Q: What surface of the target does the binder cover?

A: The target is a DUF4387 domain-containing protein from Hippea, possibly just one domain of it. The binder, an antibody Fv, covers a helical face, a neighbouring strand and the loop that follows it. All structures and binding effects here are model predictions, and experiments might show something different.

Q: The target sequence is: MRLKEAVKVLRSKNAGVWHITIDIVFKSEELYERAKLRLNRDFFKKLYKREDLMYFECDGINTLKVSFLRDASAGSLSDTDCLGANFYIPLLDVEI

The starting antibody is: VH: EVQLLESGGGLVQPGGSLRLSCAASGFALILRGLSWVRQAPGKGLEWVSTISSVGGSTYDAESVKGRFTISRDNSKNTLYLQMNSLRAEDTAVYYCAKVKTKKINDFVYRWFDPWGQGTLVTVSS VL: QSALTQPRSVSGSPGQSVTISCTGTRSDIGGLPFVSWYQQHPGKAPKVIIYDTSKRASGVPDRFSGSKSGNTASLTISGLQAEDEADYYCSATAGNEDLFGGGTKVTVL

Modelled complex:
Amino acid sequence: MRLKEAVKVLRSKNAGVWHITIDIVFKSEELYERAKLRLNRDFFKKLYKREDLMYFECDGINTLKVSFLRDASAGSLSDTDCLGANFYIPLLDVEI
Amino acid sequence: EVQLLESGGGLVQPGGSLRLSCAASGFALILRGLSWVRQAPGKGLEWVSTISSVGGSTYDAESVKGRFTISRDNSKNTLYLQMNSLRAEDTAVYYCAKVKTKKINDFVYRWFDPWGQGTLVTVSS
Amino acid sequence: QSALTQPRSVSGSPGQSVTISCTGTRSDIGGLPFVSWYQQHPGKAPKVIIYDTSKRASGVPDRFSGSKSGNTASLTISGLQAEDEADYYCSATAGNEDLFGGGTKVTVL
């Protein structure tokens, strides 16, 4: 099952000027628990190539969240995604 | 719907052994942490032991360390608490509870939802 | 003694508010970052009512609220009803162990 099929929210956005936040909200507790067999801090560190990646779980709302530094600050000349809205795309086809 | 059903309680002499079971339905044990929490008659709640989800790490309260062993059998979807060298102070209702967490990196904060109905262990001569 | 200190009992009349405190006394608890609250009626299993300090569990009425300030978490029951008469326990995680307060009996007058 692909991650995009298991979530009701999969969204990235800016967290201030230098950070990206990705919210992953699952359709059900069962899907959330199944996804956590594969998804953990190390998984996201490898996927986004960030050793300093912050990782959050909240079981009460079936949610995973990650946050990490951008390669370019939001709105700078080298920024290709000024809203931070496309950082979730590598997650769409992850198998769970 | 998640359900937890404890069994195996009863009367046992001091120094004896007893194994409690918690049959889980509505979720797979490997996916979730589970805890034993006990309550002596007329007293408050006391955490006993936790087995974590992935990896199956176990943590025991100091009062039971070395005497109690938490374990699980994923093929039967059943949690166990092996209790050895029982003392009168171990007399309590023993609850099985599903562990939910909030994690911030490597820091884990837990709460218990739902709970089973409990099984009574009485340690008396 | 107990790493989480609660009053032994509190009481109120129907429709009033009562507040139960839970104070961390051990240094390894830190500032009591996340607390859960459990309701237990006589002869019944505990049931979580508040998790993550202030979030209500599913099906818990709005009259239950949680908060914290410093080392003290609080459970407030507004609009007190007869069915709220029960024992209430706070809980917090300290490293690998979980701690419960001594419990508070709420009496509805």
């Amino acid at each position: 099952m692909r991650l995009k099929e298991a979530v009701k929210v999969l969204r990235s956005k800016n967290a201030g000027v230098w950070h990206i936040t990705i919210d992953i909200v699952f359709k059900s507790e069962e899907l959330y628990e199944r996804a956590k067999l594969r998804l953990n801090r190390d998984f996201f560190k490898k996927l986004y190539k960030r050793e300093d990646l912050m990782y959050f779980e909240c079981d009460g709302i079936n949610t995973l969240k990650v946050s990490f530094l951008r390669d370019a600050s939001a709105g700078s000349l080298s920024d290709t995604d000024c809203l931070g809205a496309n950082f979730y795309i590598p997650l769409l086809d992850v198998e769970i | 719907e998640v359900q937890l059903l404890e069994s195996g309680g009863g009367l046992v002499q001091p120094g004896g052994s007893l194994r409690l079971s918690c049959a889980a339905s509505g979720f797979a044990l490997i996916l979730r942490g589970l805890s034993w929490v006990r309550q002596a008659p007329g007293k408050g709640l006391e955490w006993v032991s936790t087995i974590s989800s992935v990896g199956g790490s176990t943590y025991d309260a100091e009062s039971v360390k070395g005497r109690f062993t938490i374990s699980r059998d994923n093929s039967k979807n059943t949690l166990y608490l092996q209790m050895n060298s029982l003392r009168a102070e171990d007399t309590a209702v023993y609850y099985c509870a599903k562990v939910k967490t909030k994690k911030i990196n490597d820091f884990v904060y837990r709460w218990f939802d739902p709970w089973g109905q409990g099984t009574l262990v009485t340690v008396s001569s | 003694q107990s790493a989480l200190t609660q009053p032994r009992s509190v009481s109120g009349s129907p429709g009033q508010s009562v507040t139960i405190s839970c104070t961390g006394t051990r240094s390894d608890i830190g500032g009591l970052p996340f607390v859960s609250w459990y309701q237990q009626h006589p002869g019944k299993a505990p049931k979580v009512i508040i998790y993550d300090t202030s979030k209500r569990a599913s099906g818990v009425p709005d009259r239950f609220s949680g908060s914290k300030s410093g080392n003290t978490a609080s459970l407030t029951i507004s609009g007190l009803q007869a069915e709220d008469e029960a024992d209430y326990y706070c809980s917090a995680t300290a490293g690998n162990e979980d701690l419960f307060g001594g419990g508070t009996k709420v009496t509805v007058l």

How are the residues identified?

A: HC and LC mark the antibody's heavy and light chains, numbered sequentially along each chain. The parent sequence is the best design so far.

Q: In CDR-H1, HC L31 rests against target E33 and L37, while HC I104 in CDR-H3 lies on target F56. Is HC L31→I/I104→H a neutral change for predicted binding?

A: No, it's strongly detrimental, and the parent sequence stays. The model cannot place the antibody reliably, so there are no new contacts to interpret, and neither mutation can be singled out.

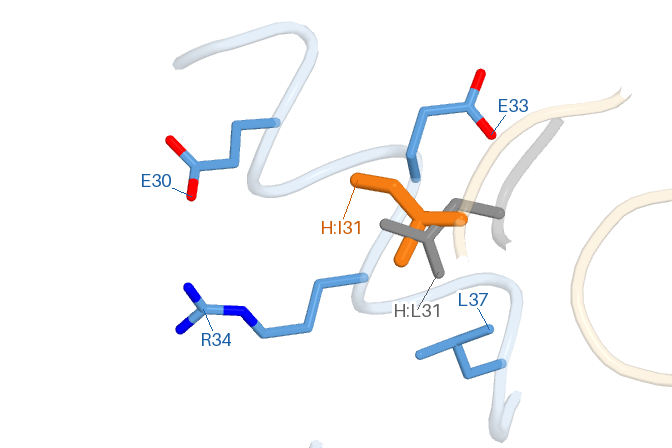
Close-up of HC L31→I near target E33 and L37, with the old side chain gray, the new one orange and target residues blue. Only one of the repeated predictions is pictured each time, with dashes for its possible hydrogen bonds; a bond that most other predictions lack is treated as absent in the text.

Q: HC A28 has no steady contact, and HC L31 again starts against target E33 and L37. What verdict would you give HC A28→T/L31→I?

A: Favourable; predicted binding goes up, and this becomes the parent sequence. HC T28 hydrogen-bonds to target E30, while HC I31 makes no steady contact and HC R32 stops packing against target D59. The new hydroxyl may help, though the mutations come as a pair. Since isoleucine is tolerated here, the earlier failure probably owes more to HC I104→H.

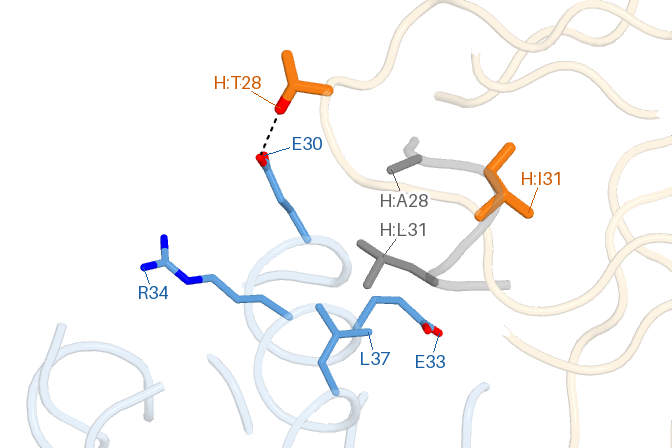
Close-up of HC A28→T/L31→I with target E30, E33, R34 and L37.

Q: HC I104 lies on target F56. Is the HC I104→L variant a predicted improvement over the parent sequence?

A: No, it's a step backward. Leucine still touches target F56, and contacts even appear between HC K98 and target E33 and between HC K102 and target C58. These don't explain the loss. Perhaps isoleucine, branched next to the backbone, better suits the extended shape of a loop lying along a strand.

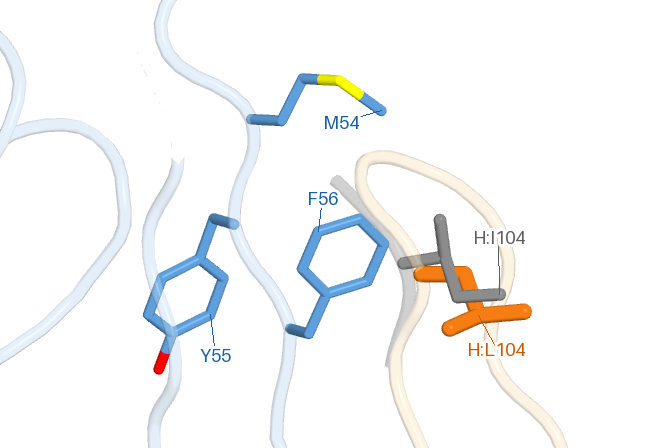
Close-up of HC I104→L with target M54, Y55 and F56.

Q: HC N105 touches target R41 and M54, and hydrogen-bonds to the backbone of target Y55 through both its backbone and its side chain. Is HC N105→Y neutral in the predictions?

A: No, it's very detrimental and is dropped. No dependable bound arrangement emerges. A large aromatic ring probably cannot reproduce the small amide's close fit against the strand.

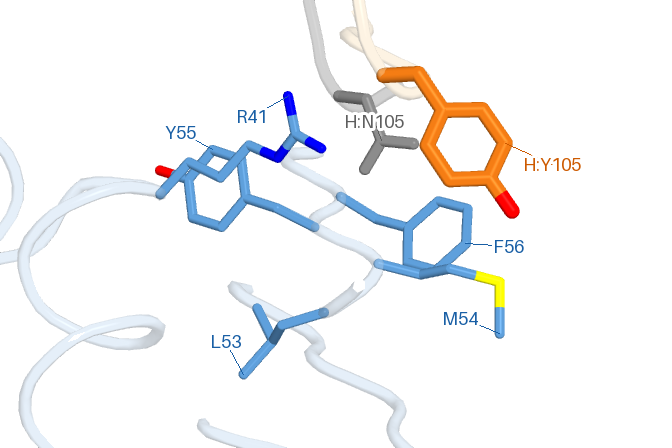
Close-up of HC N105→Y with target R41, M54 and Y55.

Q: HC K102 only grazes target E57. What is your verdict on HC K102→L?

A: Favourable; computed binding rises, and the mutation joins the parent sequence. Leucine settles against target C58, and HC N105 gains a hydrogen bond to target R41. The lysine was apparently making little use of its charge, and a nonpolar side chain seems a better partner for cysteine.

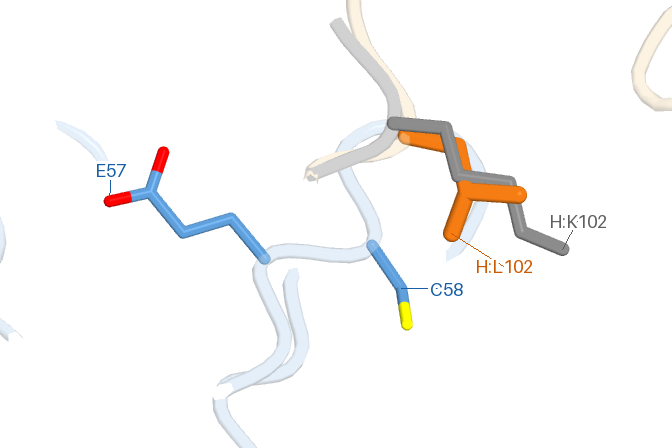
Close-up of HC K102→L with target E57 and C58.

Q: LC G31, in CDR-L1, has no steady contact with the target. Does LC G31→D improve on the parent sequence?

A: No, predicted binding is on par, so the parent sequence is unchanged. The aspartate makes no steady contact either, which probably explains why its charge matters so little.

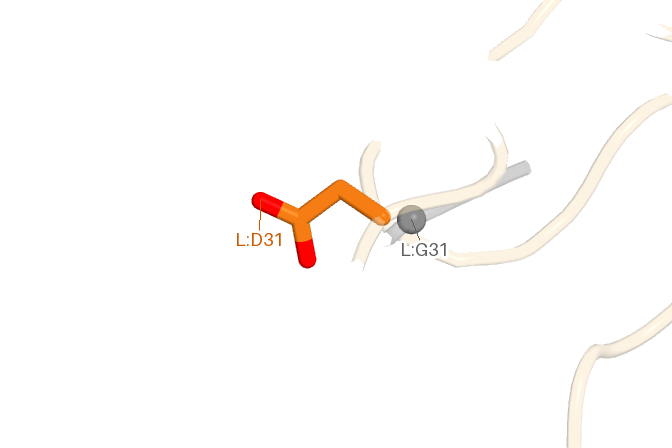
Close-up of LC G31→D, with no target residue near enough to draw.

Q: HC R32 forms a salt bridge with target E33, close to the positive target K36. HC K103 lies along target E57, bonded backbone to backbone, and HC I104 touches target F56. Is HC R32→G/K103→R/I104→H neutral?

A: No, it's predicted to be highly detrimental, and is discarded. HC R103 gains a salt bridge to target E57 and HC H104 touches target M54 and F56, but HC G32 hardly reaches target E33. HC N105 also loses its bond to target R41 and its contact with target M54. The missing arginine and the more polar histidine are both plausible causes.

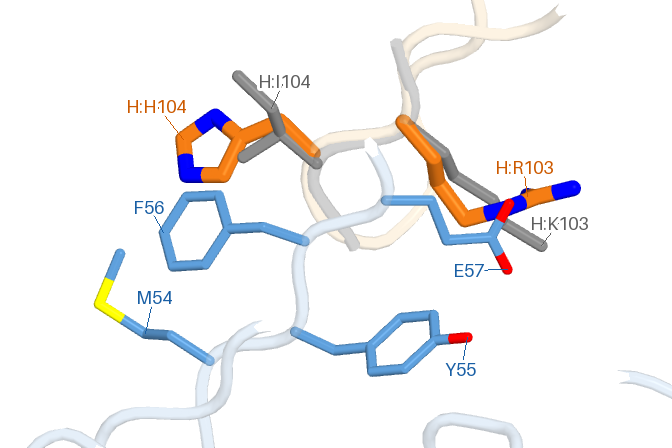
Close-up of HC K103→R/I104→H with target M54, Y55, F56 and E57.

Q: HC T101 hydrogen-bonds to target D59 through backbone and side chain, and HC I104 sits on target F56. How would you judge HC T101→N/I104→T?

A: Very unfavourable; modelled binding falls sharply, and neither is kept. HC N101 retains only the backbone's bonds, and HC T104 still touches target F56. Further along, HC N105 loses its backbone pairing with target Y55 and bonds to the backbone of target L53. That suggests the loop slips along the strand, possibly because threonine offers less nonpolar surface than isoleucine.

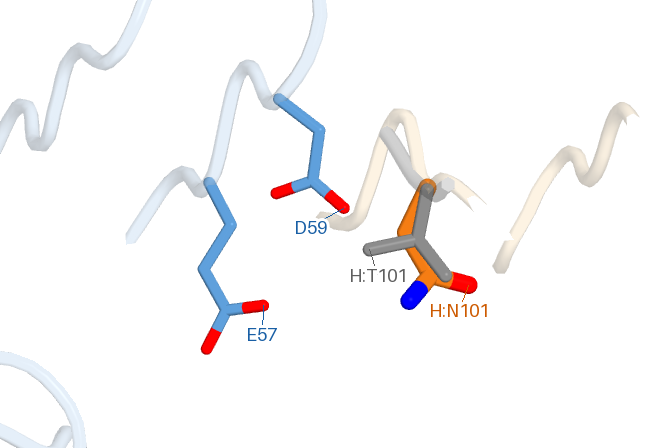
Close-up of HC T101→N with target E57 and D59.

Q: HC R32 pairs with target E33, and HC I104 meets target F56. Is HC R32→K/I104→F an improvement?

A: No, it's a large predicted step backward. HC K32 forms salt bridges with target E29, E33 and D59, so the charge pairing survives. HC F104, however, lies on target M54, leaving target F56 to HC L102, and HC N105 loses its bond to target R41. The bulky ring may rearrange the loop, although the lysine cannot be cleared.

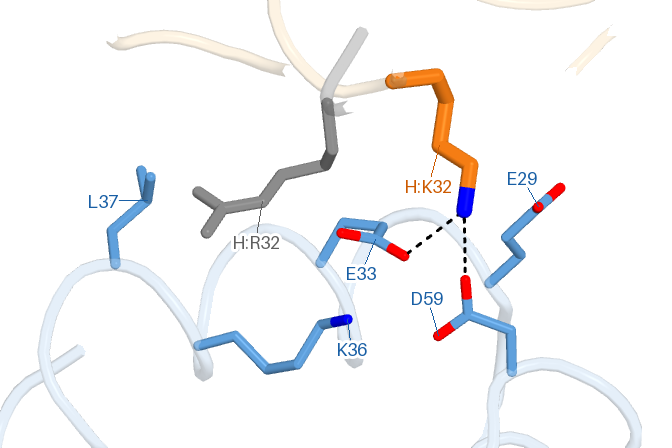
Close-up of HC R32→K with target E29, E33, K36 and D59.

Q: HC T101 bonds to target D59, while LC G31 and LC P33 have no steady contacts. Is HC T101→K/LC G31→D/LC P33→M a neutral change?

A: No, it's predicted to be beneficial, and all three enter the parent sequence. HC K101 keeps the backbone bonds to target D59, so threonine's hydroxyl appears dispensable. Neither light-chain residue engages the target, and the lysine sits near the like-charged target K36, so the contacts don't explain the gain. Extra positive charge may suit this largely acidic patch, but LC P33→M could also contribute indirectly.

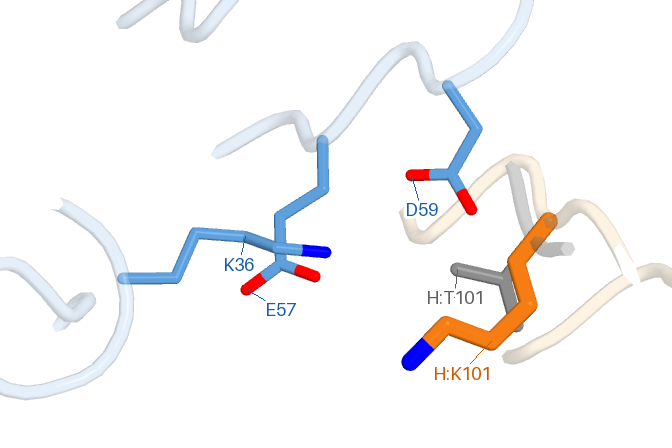
Close-up of HC T101→K with target K36, E57 and D59.

Q: LC Y51, a framework residue, rests on target G60. What verdict does LC Y51→Q get?

A: Unfavourable; predicted binding goes down, so tyrosine stays. Glutamine makes no steady contact. Glycine leaves the target's backbone exposed, and a flat ring probably covers it better than a flexible polar chain does.

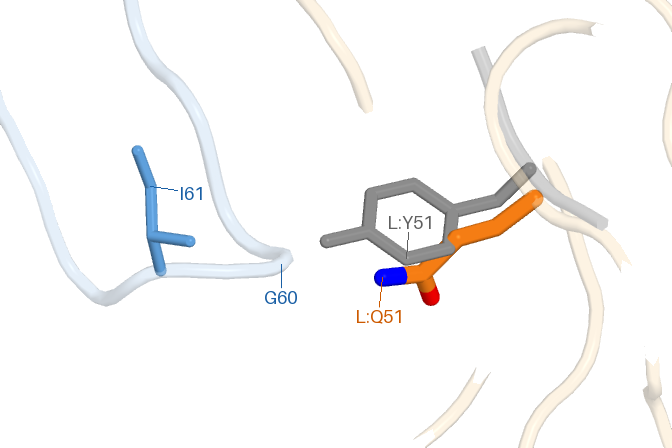
Close-up of LC Y51→Q with target G60 and I61.

Q: In the current parent sequence HC I31 touches target E33, and HC K103 both packs against and backbone-pairs with target E57. Is HC I31→T/K103→S an improvement?

A: No, it's a major step backward in the predictions. HC T31 hydrogen-bonds to target E33 and touches target L37, and LC Y51 gains a bond to the backbone of target G60. HC S103 keeps the backbone pairing but loses the packing. Removing a long, positive side chain beside target E57 is a plausible cost, though it isn't isolated.

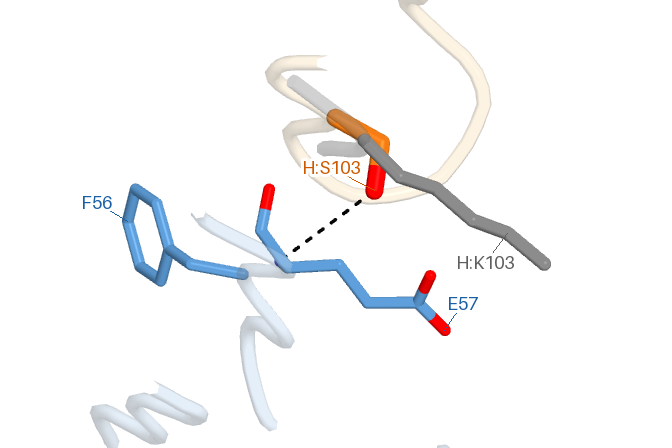
Close-up of HC K103→S with target F56 and E57.

Q: HC R32 now has salt bridges to target E29, E33 and D59. HC N105 bonds to target R41 and Y55 and touches target M54. Is HC R32→Y/N105→V neutral?

A: No, it's detrimental to computed binding, and is set aside. HC Y32 lies against target E29 and E33 without salt bridges, though HC K100 picks one up with target E29. HC V105 keeps the backbone pairing and the target M54 contact, but has no side-chain hydrogen bonds. Either loss of polar contacts could be responsible.

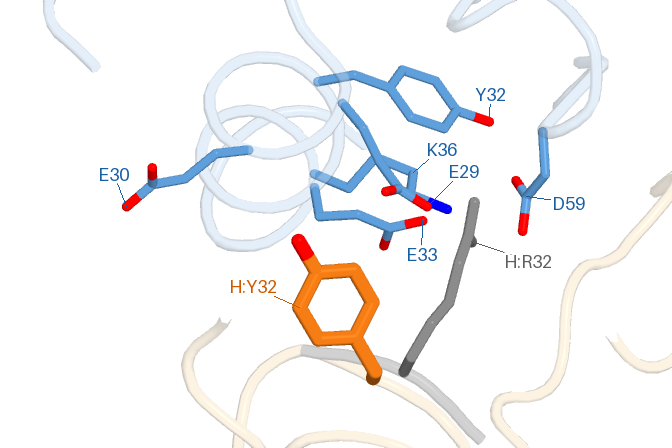
Close-up of HC R32→Y with target E29, E33 and D59.

Q: With HC N105 bonded to target R41 and Y55, what is the verdict on HC N105→L alone?

A: Strongly unfavourable; predicted binding drops steeply, and asparagine stays. Leucine is similar in size, still touches target R41 and M54, and preserves the backbone pairing. What disappears is the amide's hydrogen bonding to target R41 and the target Y55 backbone, so filling the space seems insufficient.

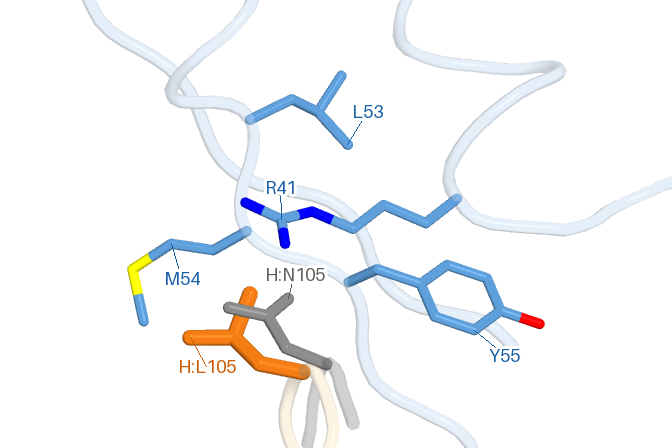
Close-up of HC N105→L with target R41, M54 and Y55.

Q: HC V54 in CDR-H2 brushes target L37, HC V99 brushes target D59, and LC Y51 covers target G60. Does HC V54→R/HC V99→H/LC Y51→R beat the parent sequence?

A: No, it's a predicted step backward. HC R54 gains a salt bridge to target E57, but HC H99 has no steady contact and LC R51 only skims target G60 and I61. Losing the ring may outweigh the new bridge, in keeping with the glutamine result.

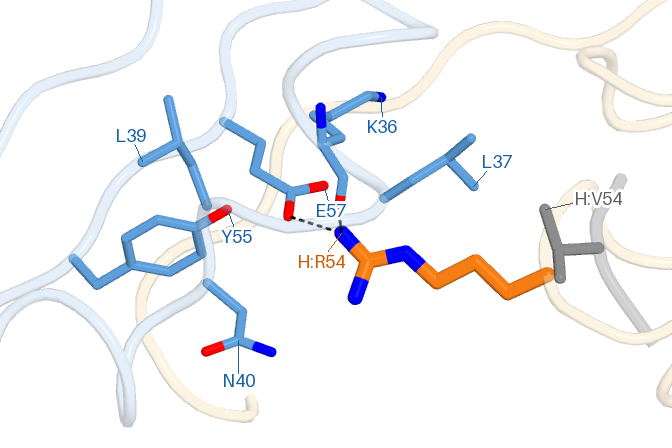
Close-up of HC V54→R with target K36, L37, Y55 and E57.

Q: HC K101, K103 and N105 pair with the backbones of target D59, E57 and Y55, respectively. Is HC K101→L/K103→Y/N105→T neutral?

A: No, it's predicted to be severely detrimental, and none is retained. The model finds no convincing placement for the antibody. Two positive charges and the amide vanish together, so the blame cannot be divided.

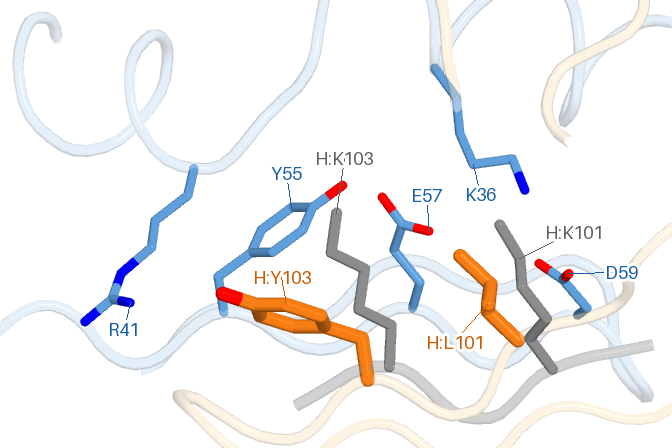
Close-up of HC K101→L/K103→Y with target K36, Y55, E57 and D59.

Q: HC I31 touches target E33, HC R32 bridges target E29, E33 and D59, and HC L102 lies on target C58. How would you rate HC I31→L/R32→Y/L102→Q?

A: Unfavourable; modelled binding declines, and the parent sequence stands. HC L31 reaches target E33, R34 and L37, while HC Y32 hydrogen-bonds to target E29 and HC K100 forms a salt bridge with it. But the arginine's bridges are gone, and HC Q102 makes only slight contact with target E57 and C58. Broader helix contact apparently cannot make up for those losses.

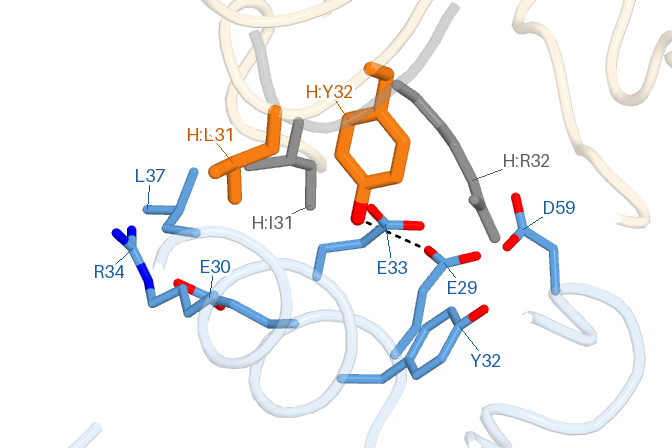
Close-up of HC I31→L/R32→Y with target E29, E33, R34, L37 and D59.

Q: HC R32 pairs with target E29, E33 and D59, and HC K100 leans on target D59. Is HC R32→L/K100→D an improvement?

A: No, predicted binding is far poorer. HC L32 has no steady contact, and HC D100 puts a negative charge beside target E29 and D59. HC K101 gains a salt bridge to target D59, but lost attraction and added repulsion probably dominate.

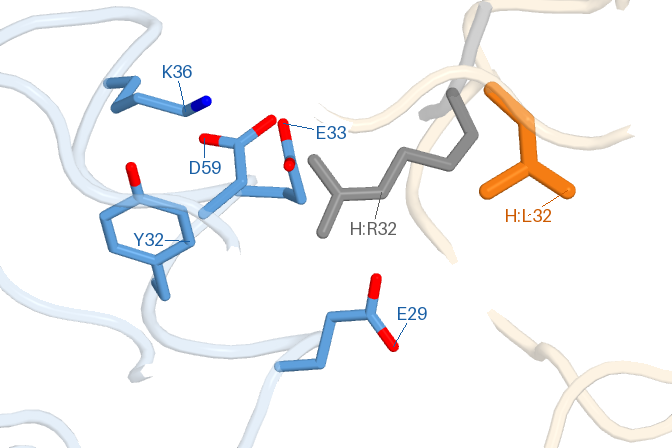
Close-up of HC R32→L with target E29, E33 and D59.

Q: Which design comes out best overall?

A: The one carrying HC A28→T/L31→I/T101→K/K102→L and LC G31→D/P33→M. It is predicted to bind far better than the start, with a confidently modelled interface.

Its sequence is: VH: EVQLLESGGGLVQPGGSLRLSCAASGFTLIIRGLSWVRQAPGKGLEWVSTISSVGGSTYDAESVKGRFTISRDNSKNTLYLQMNSLRAEDTAVYYCAKVKKLKINDFVYRWFDPWGQGTLVTVSS VL: QSALTQPRSVSGSPGQSVTISCTGTRSDIGDLMFVSWYQQHPGKAPKVIIYDTSKRASGVPDRFSGSKSGNTASLTISGLQAEDEADYYCSATAGNEDLFGGGTKVTVL

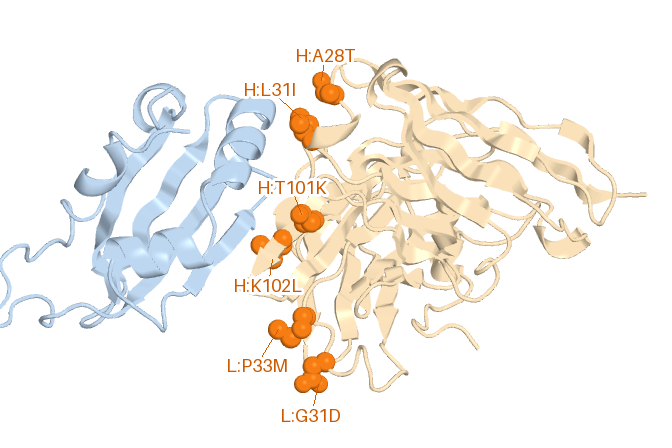
The whole final complex, with the target pale blue, the binder pale orange and side chains that differ from the start as orange spheres.

Q: What does this target want from a binder?

A: The predictions favour a CDR-H3 that runs along the target's strand, with HC positions 101, 103 and 105 pairing with the backbones of target D59, E57 and Y55. Its side chains do best as leucine at HC 102 against target C58, isoleucine at HC 104 against target F56, and asparagine at HC 105, bonding to target R41 and Y55. A tyrosine ring at LC 51 is preferred over target G60.

Around acidic target E29, E33, E57 and D59, they favour positive residues: HC R32, K98, K100, K101 and K103. That evidence is softer, since HC K98 is never varied and the others change only in combinations.

The predictions argue against replacing HC I104 or HC N105, even with a similar-sized side chain, against stripping charge from HC 32 or placing an acid at HC 100, and against trading these core contacts for a new salt bridge elsewhere.